Editing a minibinder against LptC

The target is LptC from Myxococcota, the periplasmic protein of the ABC transporter that exports lipopolysaccharide.

Target sequence, possibly a single domain: MGLGFELSEAFSGSYYLLDEPLRDHAIRLSLHVSVDGLRRFVIERKAQAEGLVFVEGIAERDPAGVRVNGTVTMKLFDEKRIPYDLSFEGDDGRAWRLRGQRDFFMHDAVDSLTILPASLYDDRGVESGRAILRFDPKTELAATVRSFRPRLKAFRLSGA

Starting binder, 91 residues: MSKEEKLEEKIEELEEALEEARLIKKFLKKAAKFLKKAVKHALKSGGSISSLMAARAAYRFLRFVRVVYEKFEEKEEIIEEKLEEVKELRR

Backbone model:
Amino acid sequence: MGLGFELSEAFSGSYYLLDEPLRDHAIRLSLHVSVDGLRRFVIERKAQAEGLVFVEGIAERDPAGVRVNGTVTMKLFDEKRIPYDLSFEGDDGRAWRLRGQRDFFMHDAVDSLTILPASLYDDRGVESGRAILRFDPKTELAATVRSFRPRLKAFRLSGA
Amino acid sequence: MSKEEKLEEKIEELEEALEEARLIKKFLKKAAKFLKKAVKHALKSGGSISSLMAARAAYRFLRFVRVVYEKFEEKEEIIEEKLEEVKELRR
């Protein structure tokens, strides 16, 4: 059994395809982020992420979003960045990846903490689009604070 | 597995959780120091609209870190109480 935590965060914004850079499309992302063991997390800073993503034109079969999963690496204070590496299935059944990172700069703290620039990659690993996702600290941070929970890994799940 | 062996395993798990709580509290103190610097930097930048928005955002994140720290303190207290309880059963 180990001590961990969980929280939720939400982003919204737009993306464009590299082939059509003047056309904006909607993108929304909601994530449940969890860590099962703090000892490992303190070293690796890696958290698991699961949630829903809506990508207009690529994964829009469900207006609430399609299932997404991956990792968030929380290296804000030592490397001044928070990488996101997420995977989802498009409407055509093909795999897509959404990869980005929040970079923190002291002189741009608001922008660096609230904006997640990202790239969309197709199933061959080719960058096909670029996105700007936004996390509004006035509203979404309060929801994230309320969602934050330390938790003990369930003792009742032990096989003994 | 005997009752005594189950109790020892539980004690070990609770002690590990306490160690983890203490470790994350150290990180949260570092995070608070960093965010305090961010607030100071934004306020030194002369009171522009963007500087004030940056200070408010950094302050909101600082409050978040403080809430997280308090929640881990509460969890640590719960774990300490459980650890005492299990140790009493061992005696």

Two binder helices lie across a mostly hydrophobic site. The first runs past target L3, L38 and V42 toward F77, F104 and M106. The second meets target V110 and L113, continues along L141, V145 and F148, and reaches P150 and L152. Charged target residues, including R39, R45 and D108, sit among these oily patches.

All structures here are computer models, and every effect on binding is predicted from them, not measured. Each mutant is compared with the template, meaning the best design so far.

We begin with S50->R, in the binder's second helix, where the serine has no consistent contact with the target. The mutant scores above the starting design and becomes the template. The arginine forms salt bridges with target D108 and D111, so the likely benefit is a long, positive side chain reaching acidic groups that serine cannot.

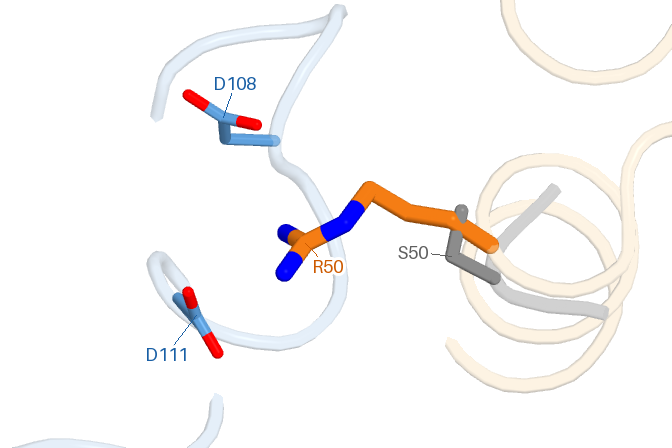
S50->R beside target D108 and D111, with the old side chain in gray, the new one in orange and target residues in blue. Each close-up shows one of several predicted models, with close polar atoms joined by dashes; the text follows the consensus of the predictions, so the two can differ.

F34->H + A38->Q changes the first helix. Binder F34 rests against target F77, K80, F104 and M106, while A38 grazes the latter two. Predicted affinity is essentially unchanged, and the template stays. The histidine only brushes target K80, and the glutamine lightly meets F104 and F105. The contacts do not explain why so much lost packing costs so little.

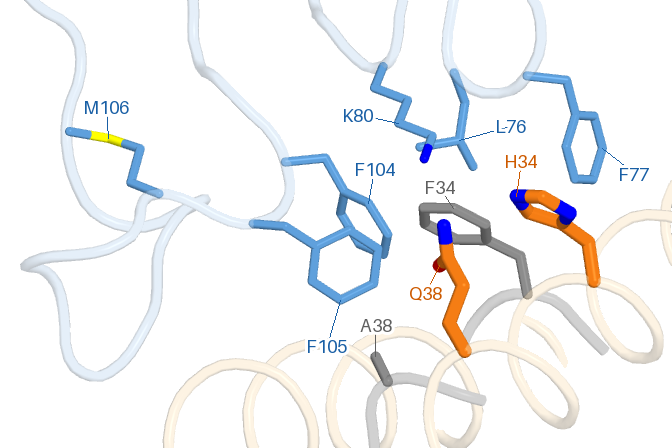
F34->H + A38->Q with target L76, F77, K80, F104, F105 and M106.

In E19->A + V68->A, the glutamate being replaced forms a salt bridge with target R39, and the valine lies against target F148. The pair underperforms in silico. Binder A68 still reaches F148, but the salt bridge is gone, and binder E20 loses its hydrogen bonds to the backbone of target L38 and R39. Weakening this polar cluster may be the cause, though the smaller side chain at 68 could contribute.

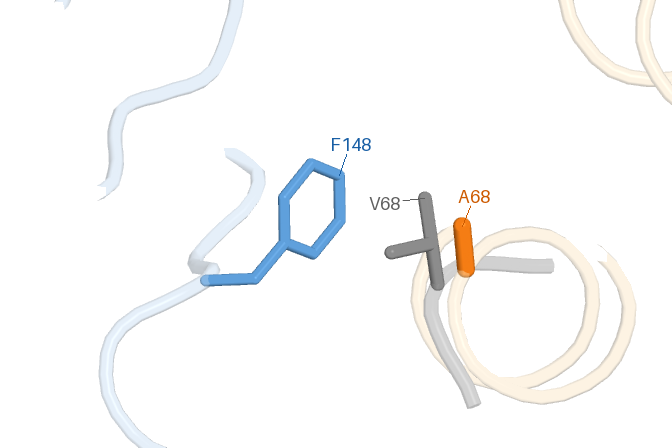
V68->A next to target F148.

E20->K reverses the charge of a first-helix glutamate that hydrogen-bonds to the backbone of target L3, L38 and R39. Predicted affinity decreases sharply, and the binder can no longer be placed reliably on the target. A carboxylate accepts hydrogen bonds from backbone NH groups, which a lysine side chain cannot do, so the edit probably removes an anchor.

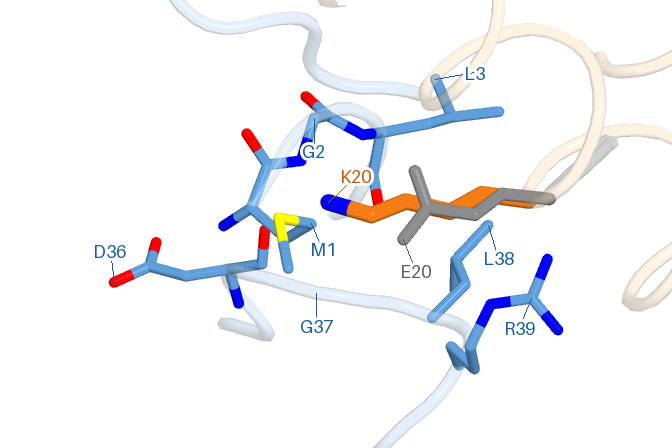
E20->K, overlaid on the template's pose, with target residues including L3, L38 and R39.

F72->Y adds a hydroxyl to a second-helix ring nestled among target L3, F5, L38, F148 and P150. This mutant is inferior by the score. The binder shifts, the tyrosine keeps only a glancing contact with target L3, and binder E20 loses its hydrogen bond to that residue. The oily pocket likely has trouble accommodating a polar group.

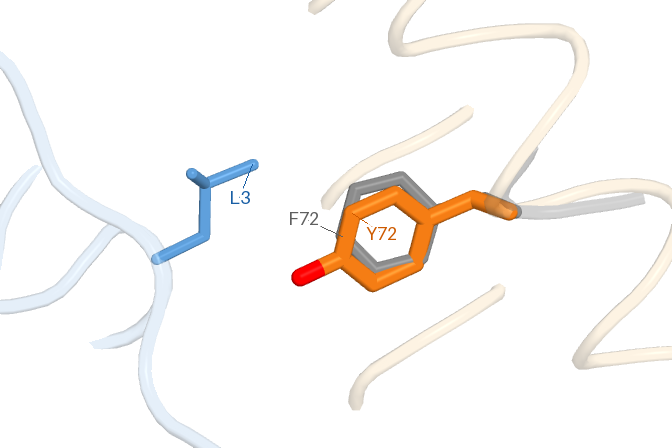
F72->Y near target L3, with the old binder overlaid on the new pose.

L23->H replaces a first-helix leucine that leans on target R39 and V42. It scores below the template. The histidine finds no lasting partner, and both the salt bridge from binder E19 and the bonds from E20 to target L38 and R39 disappear. Leucine's nonpolar packing may help hold those polar neighbors in place.

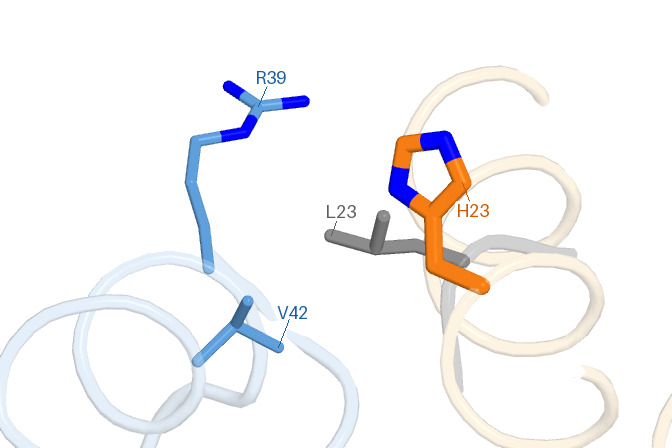
L23->H with target R39 and V42.

F27->E + K71->L edits both helices. Binder F27 sits against target R45 and F77. Binder K71 hydrogen-bonds to the backbone of target V145 and F148, touches P150 and lies near the similarly charged R149. The mutant scores far below the template, with no dependable bound arrangement. Losing aromatic packing and backbone bonds together plausibly outweighs any relief of charge repulsion, but the two edits cannot be judged separately.

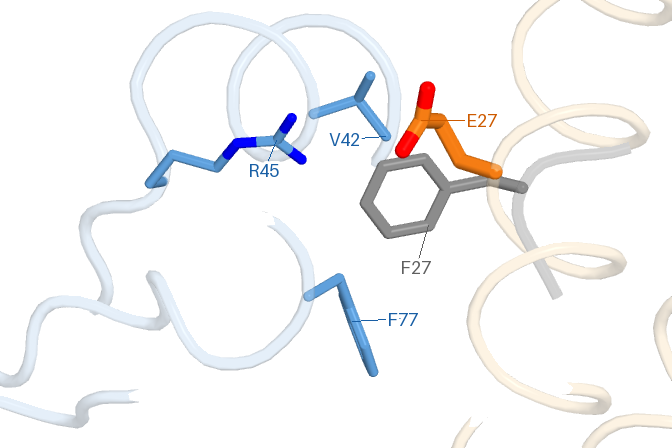
F27->E with target V42, R45 and F77.

K82->R swaps one positive side chain for another late in the second helix, where the lysine makes no persistent target contact. Predicted affinity decreases. The arginine has no regular partner either, and although binder R60 gains contact with target K138, nothing in the contacts accounts for the drop.

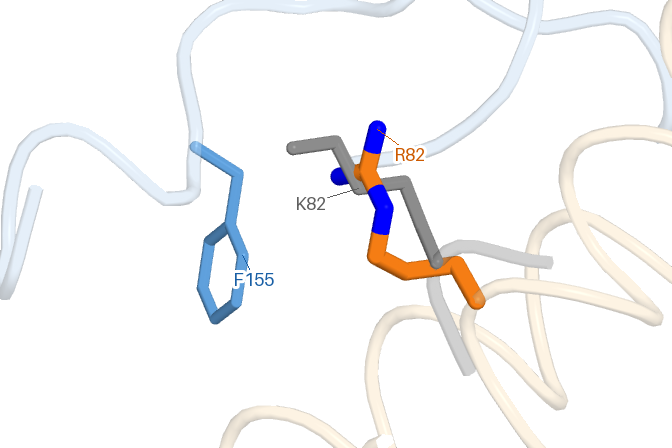
K82->R shown with target F155.

A17->Y puts a large ring in the first helix, where alanine just skims target L3 and L152. The mutant underperforms the template in silico. The tyrosine does settle against target G2 and L152, but binder E20 loses its backbone bonds to target L38 and R39. The added bulk seems to buy packing at the expense of a more valuable interaction one helical turn away.

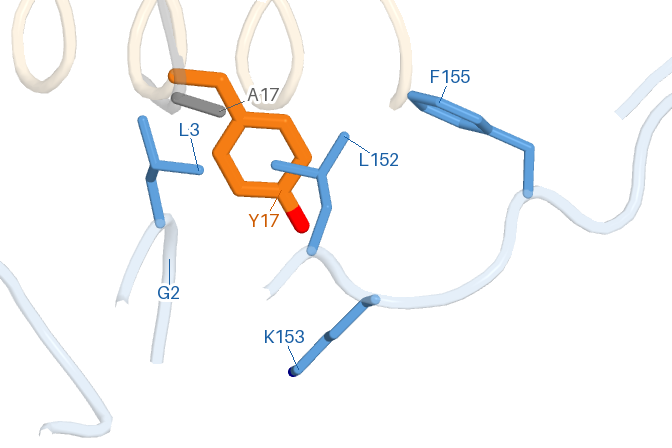
A17->Y with target G2, L3, L152, K153 and F155.

I24->F + A31->N also alters the first helix. The isoleucine contacts target L38 and F41, and the alanine hardly reaches target F77. Predicted affinity increases, and both edits enter the template. The phenylalanine keeps the old partners and adds target F5, while the asparagine fits against F77. Fuller contact with these aromatic residues probably outweighs losses elsewhere, including binder E19's salt bridge, though either edit could be responsible.

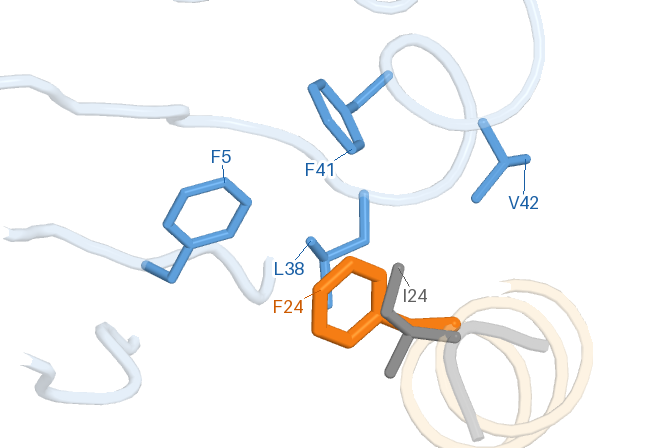
I24->F with target F5, L38, F41 and V42.

E13->L + E20->R replaces two first-helix glutamates. Binder E13 touches target M1, and E20 now lies against target G2 and L3 while bonding to the backbone of L3 and L38. By the score, the result is inferior. The leucine picks up target F155, but the arginine makes none of the backbone bonds and brings its positive charge beside target R39. Together with the lysine result, this suggests that position 20 suits an acid, although the leucine's share is unknown.

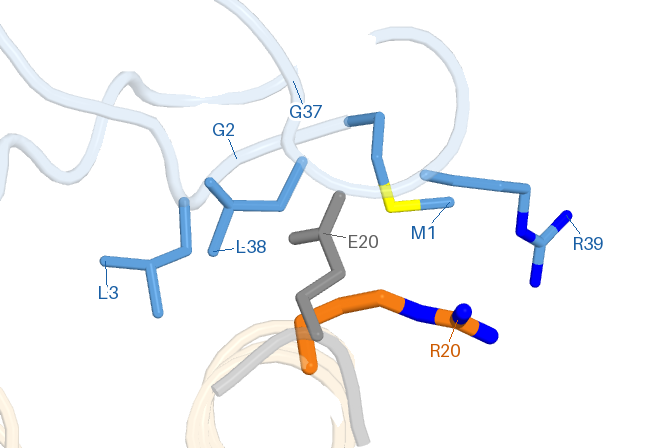
E20->R with target M1, G2, L3, G37, L38 and R39.

A58->V enlarges a second-helix alanine in faint contact with target L113. The mutant scores about level with the template and is not kept. Valine grazes target F104, A109 and L113, perhaps too loosely to matter.

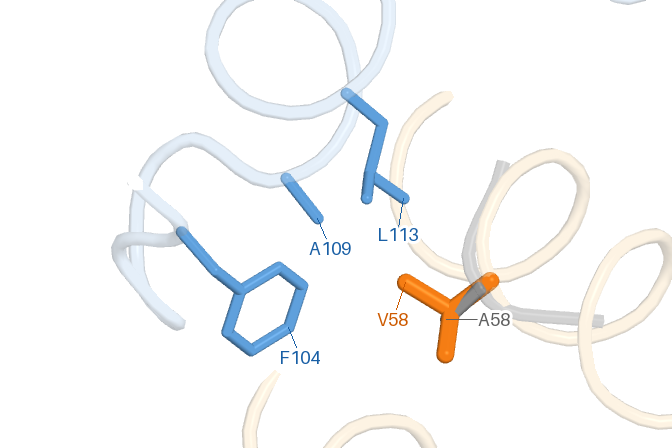
A58->V with target F104, A109 and L113.

Next door, A57->I enlarges an alanine that rests on target V110. This mutant outperforms the template in silico and takes its place. Isoleucine keeps V110 and extends to target L113, T114 and P137. Its branched hydrocarbon likely fills a largely nonpolar space that alanine leaves open.

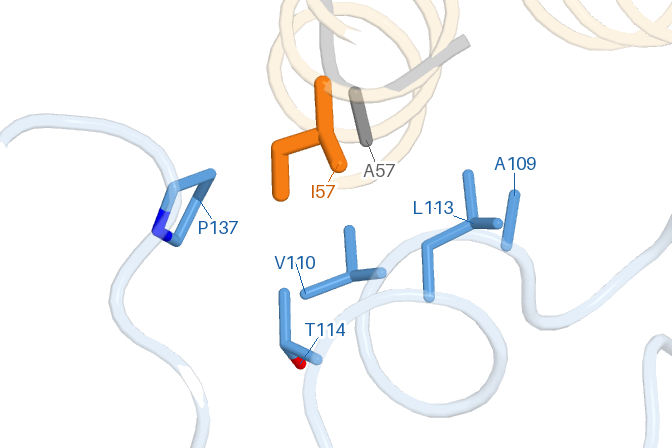
A57->I with target A109, V110, L113, T114 and P137.

R50->I exchanges the arginine that pairs with target D108 and D111 and now also touches V110. Predicted affinity decreases. Isoleucine, like the original serine, holds no stable contact, which supports the idea that this position needs reach and positive charge.

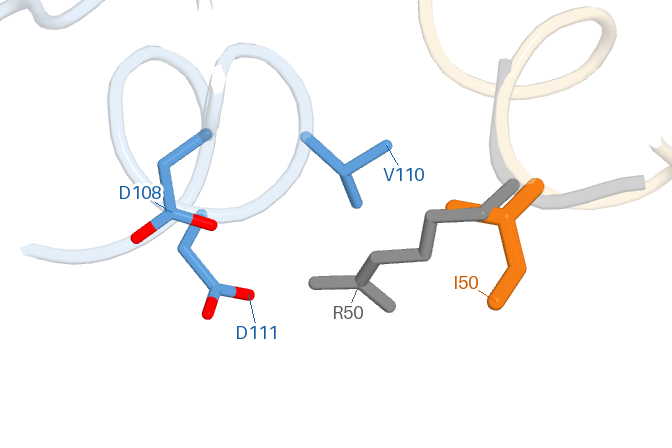
R50->I with target D108, V110 and D111.

R50->N + F64->Y changes the same salt-bridging arginine along with a second-helix ring lying on target L141, T144, V145 and F148. The combination scores below the template. Asparagine only brushes target D108, and tyrosine retains just L141 and V145. Lost charge pairing, reduced hydrophobic packing or both could explain it.

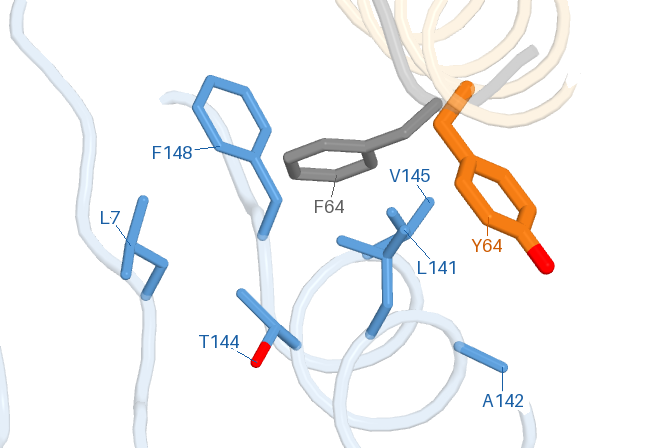
F64->Y with target L7, L141, A142, T144, V145 and F148.

A38->V + K75->V places a valine in each helix. Binder A38 contacts target F104, and K75 lies along target P150 and L152. The mutant is superior by the score, and both edits are kept. Binder V38 adds target M106, while V75 adds target L3, which binder I79 now also reaches. Both patches are hydrophobic and plausibly suit a compact nonpolar side chain, but neither edit is tested alone.

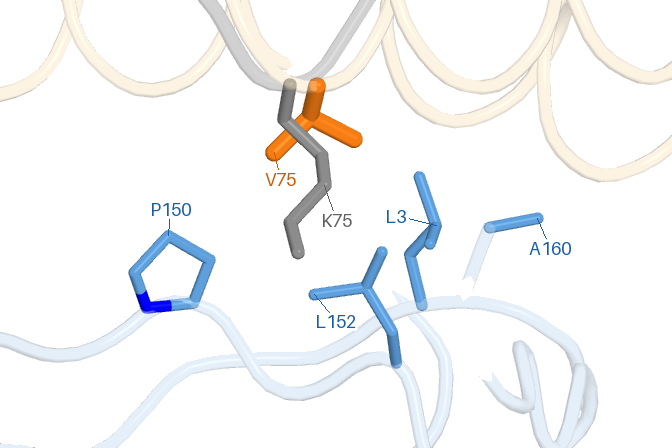
K75->V with target L3, P150, L152 and A160.

The best design overall carries I24->F + A31->N + A38->V + S50->R + A57->I + K75->V. It scores far above the starting binder, and its interface is predicted with confidence.

Final binder: MSKEEKLEEKIEELEEALEEARLFKKFLKKNAKFLKKVVKHALKSGGSIRSLMAARIAYRFLRFVRVVYEKFEEVEEIIEEKLEEVKELRR

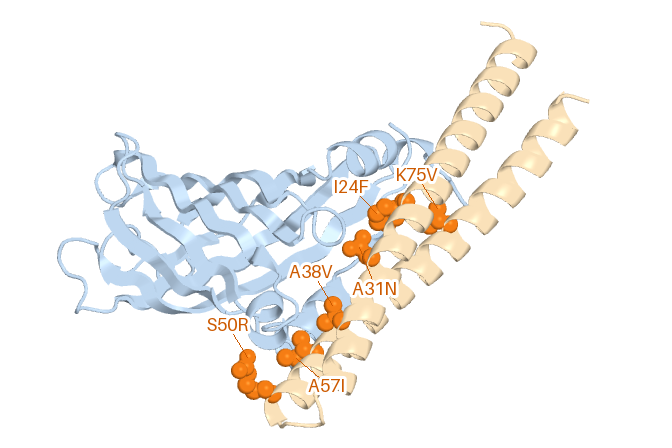
The final complex, with the target in pale blue, the binder in pale orange and side chains that differ from the start as orange spheres.

For this target, the predictions favor broad hydrophobic contact supported by well-placed charges. On the binder, that means glutamate at 20 to bond with the target backbone around L3, L38 and R39, arginine at 50 to pair with target D108, and a larger aliphatic residue such as isoleucine at 57. Leucine at 23 and phenylalanine at 72 are preferred to the more polar replacements tried. With less certainty, because the evidence comes from paired edits, the predictions also favor phenylalanines at 24, 27 and 64, asparagine at 31, valines at 38 and 75, and keeping lysine at 71.

They disfavor a positive charge at binder position 20, a hydroxyl on the ring at 72 and an uncharged residue at 50. Extra bulk appears useful where it meets the target's nonpolar patches closely, but not where it disturbs the backbone hydrogen bonds made by binder E20.